A minibinder for a DUF306 domain-containing protein

The target comes from a Sphingomonadaceae DUF306 domain-containing protein and may be just one domain of it: MVRVGDRPAASGLIGPQFKVEDINQTGLIDRSNVTVQFSQDGRVSGSAGCNRFTGDYSIEGQSLRIGPLAVTRRACVPTLGNQETRFLAILQDVTSWSVNSNGSVLFRADDGRYLAAIR

The starting binder has 93 residues: QELLEYFKNNLTPAFAELFVEDIIDDLEQMGVDEKEIKKYKKEFREILKKAASGNLSEKEKKKGKKLIKEYVEKYGYGGMKEMLLAFKEYLEQ

Here is the predicted structure of the unmutated complex.
């Protein structure tokens, strides 16, 4: 049950989309648009660069879980497809998030892979 | 066949919106006029939303098939071939 004023994650993740700037130290292909948005209704969605995705999420403090992602099936050039696959694999495996001192957000899997994103 | 099952199993209102956004992206890449893009956005959104809710009548299935046919005749399948064929096959059920 969510009470008015009891939305601790609203100032953190929920709201406007994040633009991903780094996929586990590989950077991003120029002009590829990788985004993730966490909506109040419990949905995570965005662009993986070529295809778009949606799924459920749950968040408790700094813990973050992403449910099974549904991904569109448009054809991708191989380099963009490779980046998309790496992004989605990490996103699916995320278990925590944190905010850096510069305001960027890190989404981390237990094995040390991460996504870095800004708003 | 396999693609149809993937489509059926994932066809939610959220997924339908993603499908629409991918169509729009293809049209924008082709340099299609903004008014035409808005027309296809509205038409695809309408039929996909109804499909996702399970509320397609036979009349609406015919309308959806006509929409896909007209779209493909104008712009081809492009990168959307798998999705458009899956949706067409879905409507033929």
């Amino acid at each position: 049950m969510v009470r008015v004023g009891d939305r601790p994650a609203a100032s953190g993740l929920i709201g406007p989309q994040f633009k991903v700037e780094d996929i586990n130290q590989t950077g991003l292909i120029d002009r590829s648009n990788v985004t993730v948005q966490f909506s109040q209704d419990g949905r995570v969605s965005g662009s993986a660069g070529c295809n778009r995705f949606t799924g459920d999420y749950s968040i408790e403090g700094q813990s973050l879980r992403i449910g099974p992602l549904a991904v569109t099936r448009r054809a991708c050039v191989p380099t963009l497809g490779n980046q998309e696959t790496r992004f989605l694999a990490i996103l699916q495996d995320v278990t925590s998030w944190s905010v850096n001192s510069n305001g960027s957000v890190l989404f981390r899997a237990d094995d040390g892979r991460y996504l870095a994103a800004i708003r | 066949q396999e693609l149809l099952e993937y489509f059926k199993n994932n066809l939610t209102p959220a997924f339908a919106e993603l499908f629409v956004e991918d169509i729009i992206d293809d049209l924008e890449q082709m340099g299609v006029d903004e008014k035409e893009i808005k027309k296809y956005k509205k038409e695809f959104r309408e039929i996909l939303k109804k499909a996702a809710s399970g509320n397609l009548s036979e009349k609406e299935k015919k309308k959806g098939k006509k929409l896909i046919k007209e779209y493909v005749e104008k712009y081809g399948y492009g990168g959307m071939k798998e999705m458009l064929l899956a949706f067409k096959e879905y409507l033929e059920q």

The target site comprises strand residues R43, R52, F53 and T54, and loop residues C50, N51 and L69 through A75. The binder meets it with helices 1, 2 and 5 and a loop. Every structure and binding outcome here is computed, and none is measured. Each round makes replacements in the template, the best design so far, and is compared with it.

Round 1. G79->S alters a binder loop glycine whose backbone hydrogen-bonds to that of target A75. The replacement is predicted to be deleterious and is dropped. The variant has no reliable docked structure; perhaps the loop needs glycine's flexibility or small size.

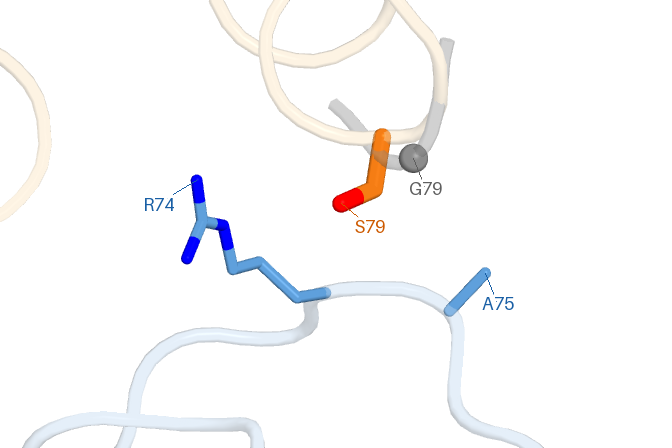
G79->S near target R74 and A75, with the old side chain gray, the new one orange and target residues blue. Here and below, any dashes link polar atoms that lie close in one sampled model; only those that persist from model to model count as bonds in the text.

Round 2. A14->D changes a helix 2 alanine lying against target R43 and T54. The modelled interaction gets much stronger, and D14 enters the template. Aspartate keeps both contacts and adds a salt bridge to R43, so charge pairing probably explains the gain.

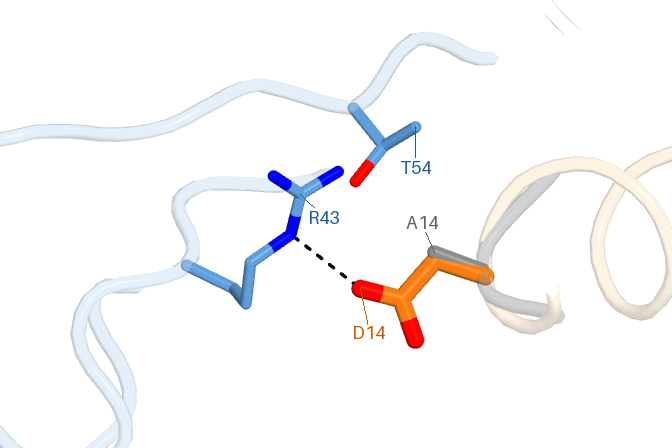
A14->D beside target R43 and T54.

Round 3. D14->A and D25->E alter helix 2 aspartates, the first paired with target R43, the second with target R52 and R74. This variant is expected to be a much weaker binder and is discarded. A14 loses the R43 salt bridge and E25 pairs only with R52. Binder D22 gains a backbone hydrogen bond with R74, but other contacts vanish, including binder G79's bond to target A75. Undoing round 2 could explain much of the loss, leaving E25's share unknown.

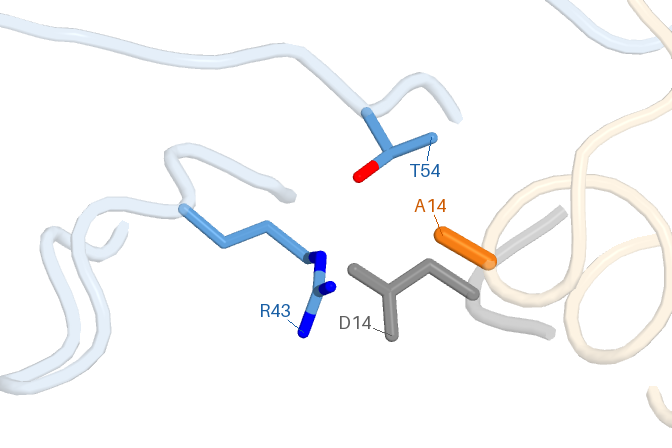
D14->A beside target R43 and T54.

Round 4. Y6->K is combined with D14->E. In helix 1, Y6 hydrogen-bonds to the backbone of target V71 and rests against target R73, while D14 pairs with target R43. The pair is predicted to be strongly deleterious, so the template stays. No dependable binding arrangement emerges. Lysine may be repelled by R73, or glutamate may be too long; the effects cannot be separated.

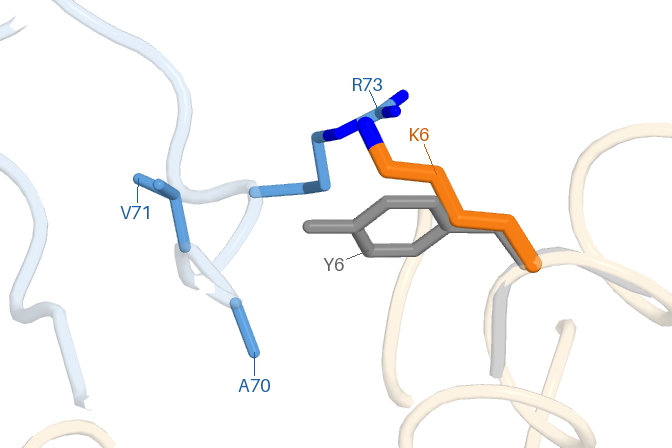
Y6->K near target A70, V71 and R73, overlaid on the template's pose.

Round 5. E21->D shortens a helix 2 side chain touching target R52. The change is predicted to be neutral and is not adopted. D21 still touches R52, suggesting that either acid serves in this template.

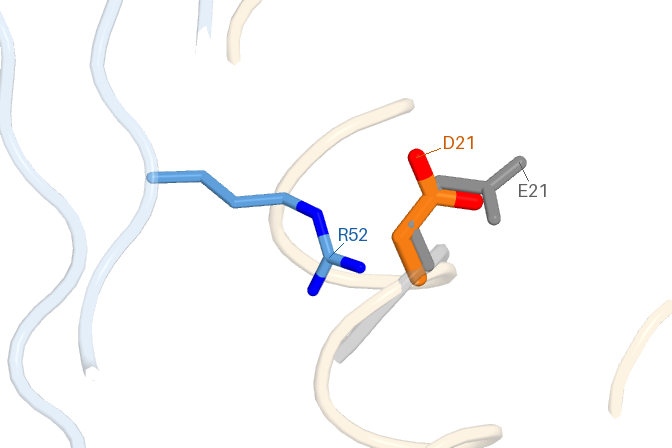
E21->D beside target R52.

Round 6. D14->W and L18->W replace the partner of target R43 and a helix 2 leucine nestled among target R52, F53, T54 and T72. The modelled interaction gets far weaker, and neither is kept. The binder cannot be placed with confidence. Tryptophan cannot form the salt bridge, and such large rings may crowd the strand surface.

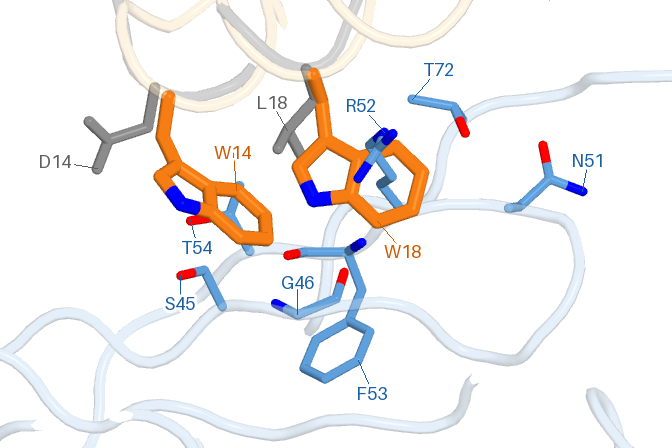
L18->W and D14->W near target R52, F53, T54 and T72, overlaid on the template's pose.

Round 7. D22->H replaces a helix 2 aspartate that forms a salt bridge with target R52, hydrogen-bonds to target T72 and touches target R74. The result is expected to be a stronger binder and becomes the template. Histidine keeps the hydrogen bond and lies against all three residues, while binder E21 takes up a salt bridge with R52. The ring's fit and this new pairing plausibly outweigh the losses, which include binder F15's contact with target A70 and binder D25's bridge to R74.

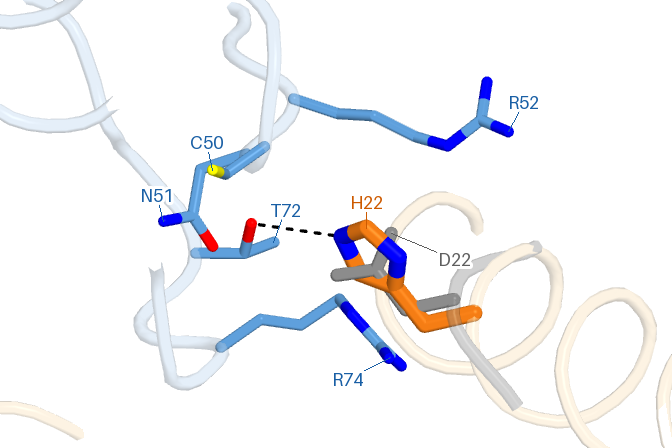
D22->H among target N51, R52, T72 and R74.

Round 8. E82->L changes a helix 5 glutamate that only grazes target R73. The modelled interaction gets weaker, so E82 stays. Leucine also just brushes R73, and binder F15 gains contacts with target A70 and V71. These contacts do not explain the loss, though removing negative charge near an arginine might.

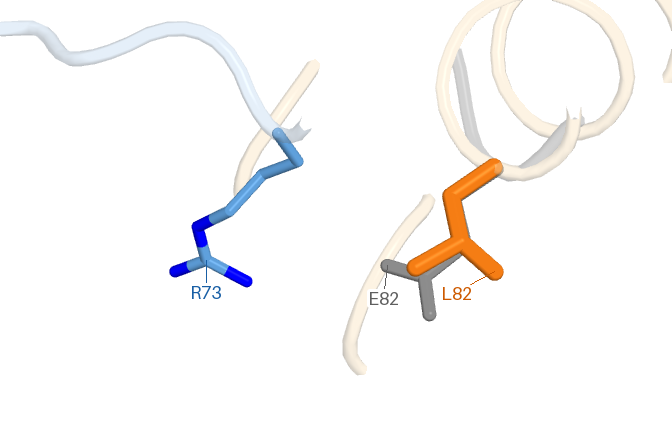
E82->L near target R73.

Round 9. L18->I reshapes the binder side chain that touches target R52, F53, T54 and T72. It is predicted to be deleterious, and leucine is retained. Isoleucine loses T54 while keeping the others. Branching closer to the backbone apparently fits this surface less well, despite similar size and hydrophobicity.

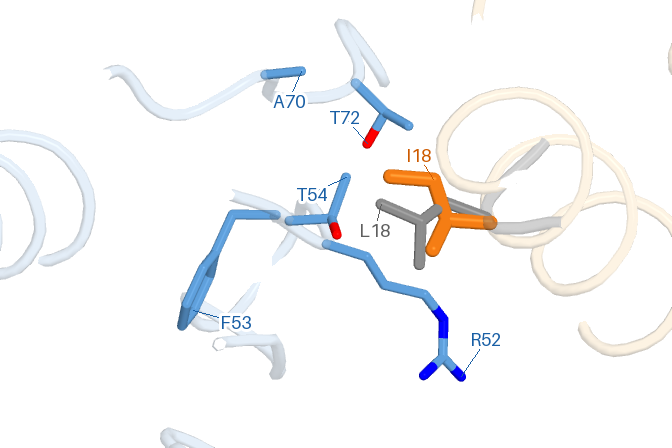
L18->I among target R52, F53, T54 and T72.

Round 10. F15->Y alters a helix 2 ring touching target T72, and G78->S alters a loop residue with no consistent target contact. Together they are predicted to be beneficial, and both join the template. Y15 spans target A70, V71 and T72, S78 skims target R74, and binder M83 now reaches R74 too. Broader coverage of the target loop may be the reason, but neither replacement is tested alone.

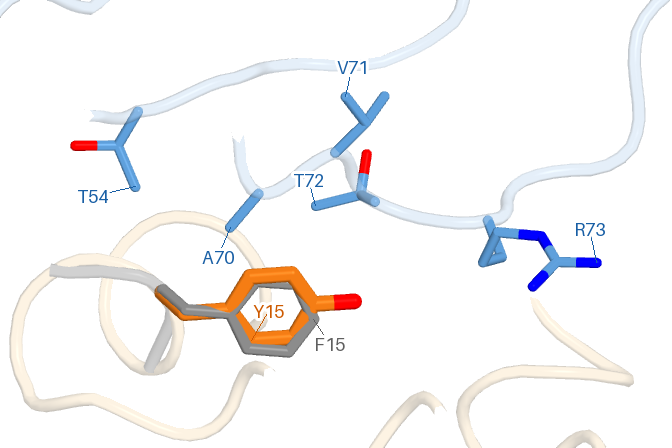
F15->Y beside target A70, V71 and T72.

Round 11. E21->Y and D26->S replace helix 2 acids that form salt bridges with target R52 and R74, respectively. A far weaker binder is expected, and the template is unchanged. The complex has no trustworthy model. Losing both charge pairs is a likely cause, although their individual importance is unresolved.

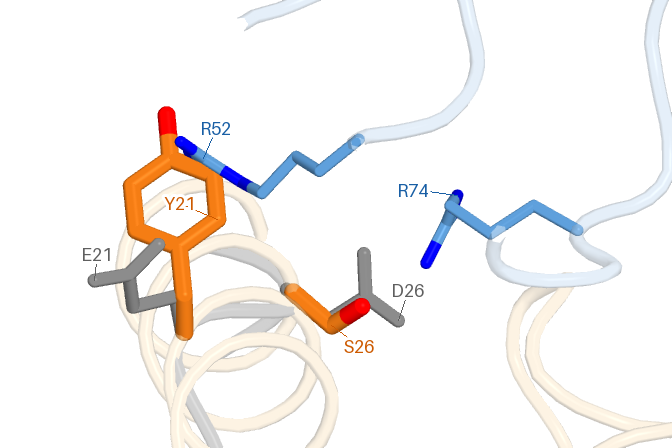
E21->Y and D26->S near target R52 and R74, overlaid on the template's pose.

Round 12. M83->Q changes a helix 5 methionine lying along target T72, R73 and R74. The modelled interaction gets much weaker, so methionine remains. Glutamine touches T72 and R73 and hydrogen-bonds to the R73 backbone, but loses R74. The new bond probably cannot repay the cost of putting a polar amide where a nonpolar chain fits.

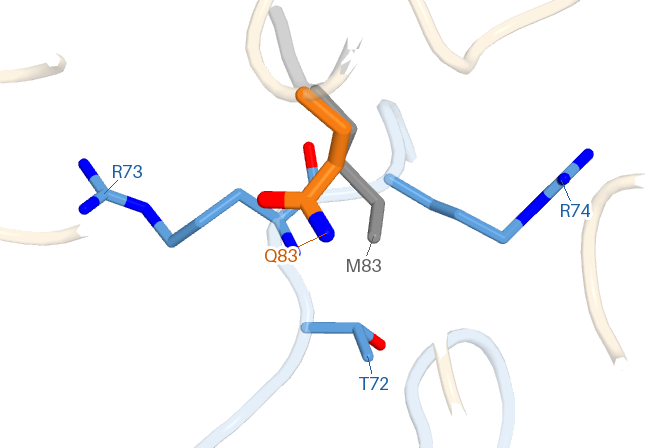
M83->Q beside target T72, R73 and R74.

Round 13. M83->Y puts an aromatic ring at the same position, against target T72 through R74. This is predicted to be highly deleterious and is set aside. Where the variant sits is uncertain. Taken with round 12, the result suggests that methionine's slim, flexible shape matters along with its nonpolar character.

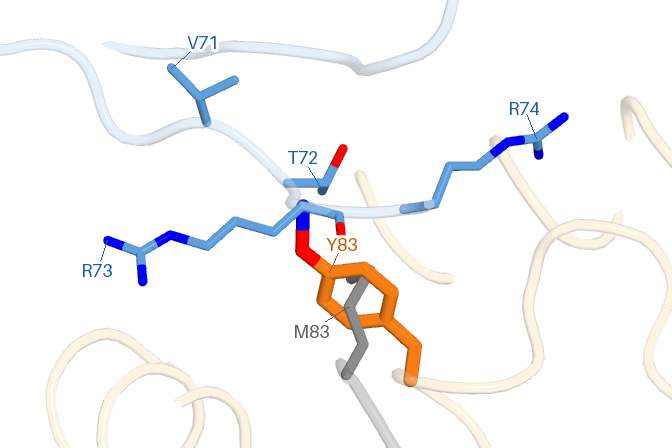
M83->Y near target V71, T72, R73 and R74.

Round 14. G79->L and M83->T alter the glycine bonded to target A75 and the methionine along target T72 through R74. The variant is expected to be a much weaker binder and is not carried forward. It yields no convincing docked model. Leucine may crowd the loop, and threonine may be too short and polar; earlier single replacements make both positions suspects.

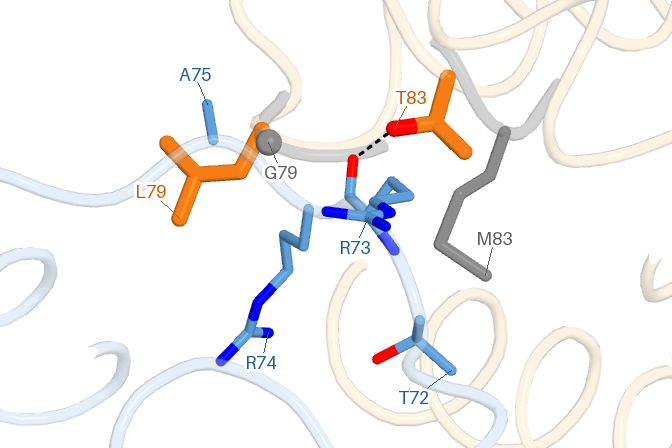
G79->L and M83->T near target T72, R73, R74 and A75.

Round 15. M80->N replaces a binder loop methionine resting against target R74. The modelled interaction weakens sharply, and M80 is kept. Asparagine hydrogen-bonds to R74 instead, while binder M83 loses target T72. Arginine has a hydrocarbon stem as well as a charged tip, and nonpolar contact with it seems more valuable here than a hydrogen bond.

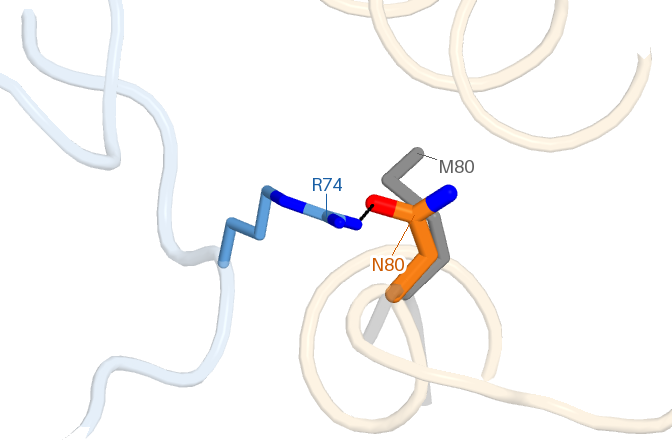
M80->N beside target R74.

Round 16. D14->H and Y15->V replace the acid paired with target R43 and the ring covering target A70 through T72. The combination is predicted to be strongly deleterious, and the template stands. No reliable placement is found. Removing the negative charge and shrinking the neighbouring side chain could each contribute.

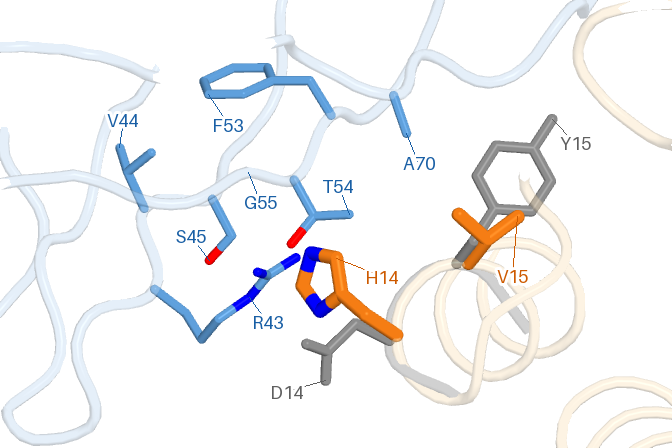
Y15->V and D14->H near target R43, T54 and A70, overlaid on the template's pose.

The best design comes from round 10 and carries A14->D, F15->Y, D22->H and G78->S. Its interface is modelled with confidence, and it is expected to be a much stronger binder than the starting design.

Its sequence is: QELLEYFKNNLTPDYAELFVEHIIDDLEQMGVDEKEIKKYKKEFREILKKAASGNLSEKEKKKGKKLIKEYVEKYGYSGMKEMLLAFKEYLEQ

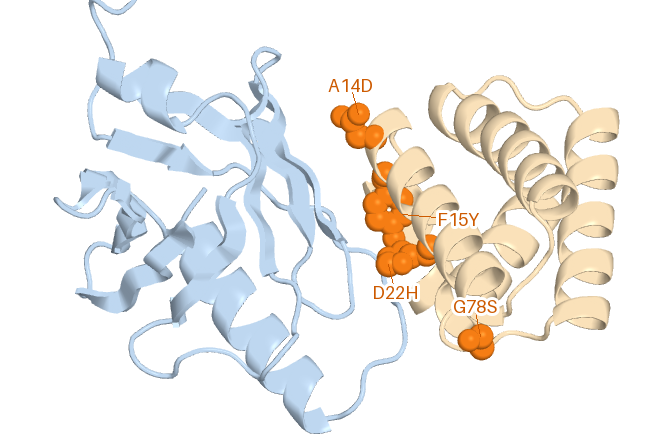
The final complex, with the target pale blue, the binder pale orange and side chains that differ from the start as orange spheres.

The predictions favor a binder that pairs acids with the target's arginines while fitting closely around them. Binder D14 opposite target R43 has the clearest support. Binder E21 and D25 pair with target R52, and binder D26 with target R74, though their separate contributions are less certain. Acid is not preferred everywhere: binder position 22 does better with histidine, which touches target N51, R52 and R74 and hydrogen-bonds to T72.

For close fit, the predictions favor binder L18 on the target strand, binder M80 and M83 along the target loop, and binder G79 for backbone bonding to target A75. Binder Y6, N10 and Y15 cover target A70 through R73, although Y15 is supported only together with S78. They argue against polar amides in place of either methionine, tyrosine at 83, isoleucine at 18, enlarging G79, and removing the charge from D14 or E82.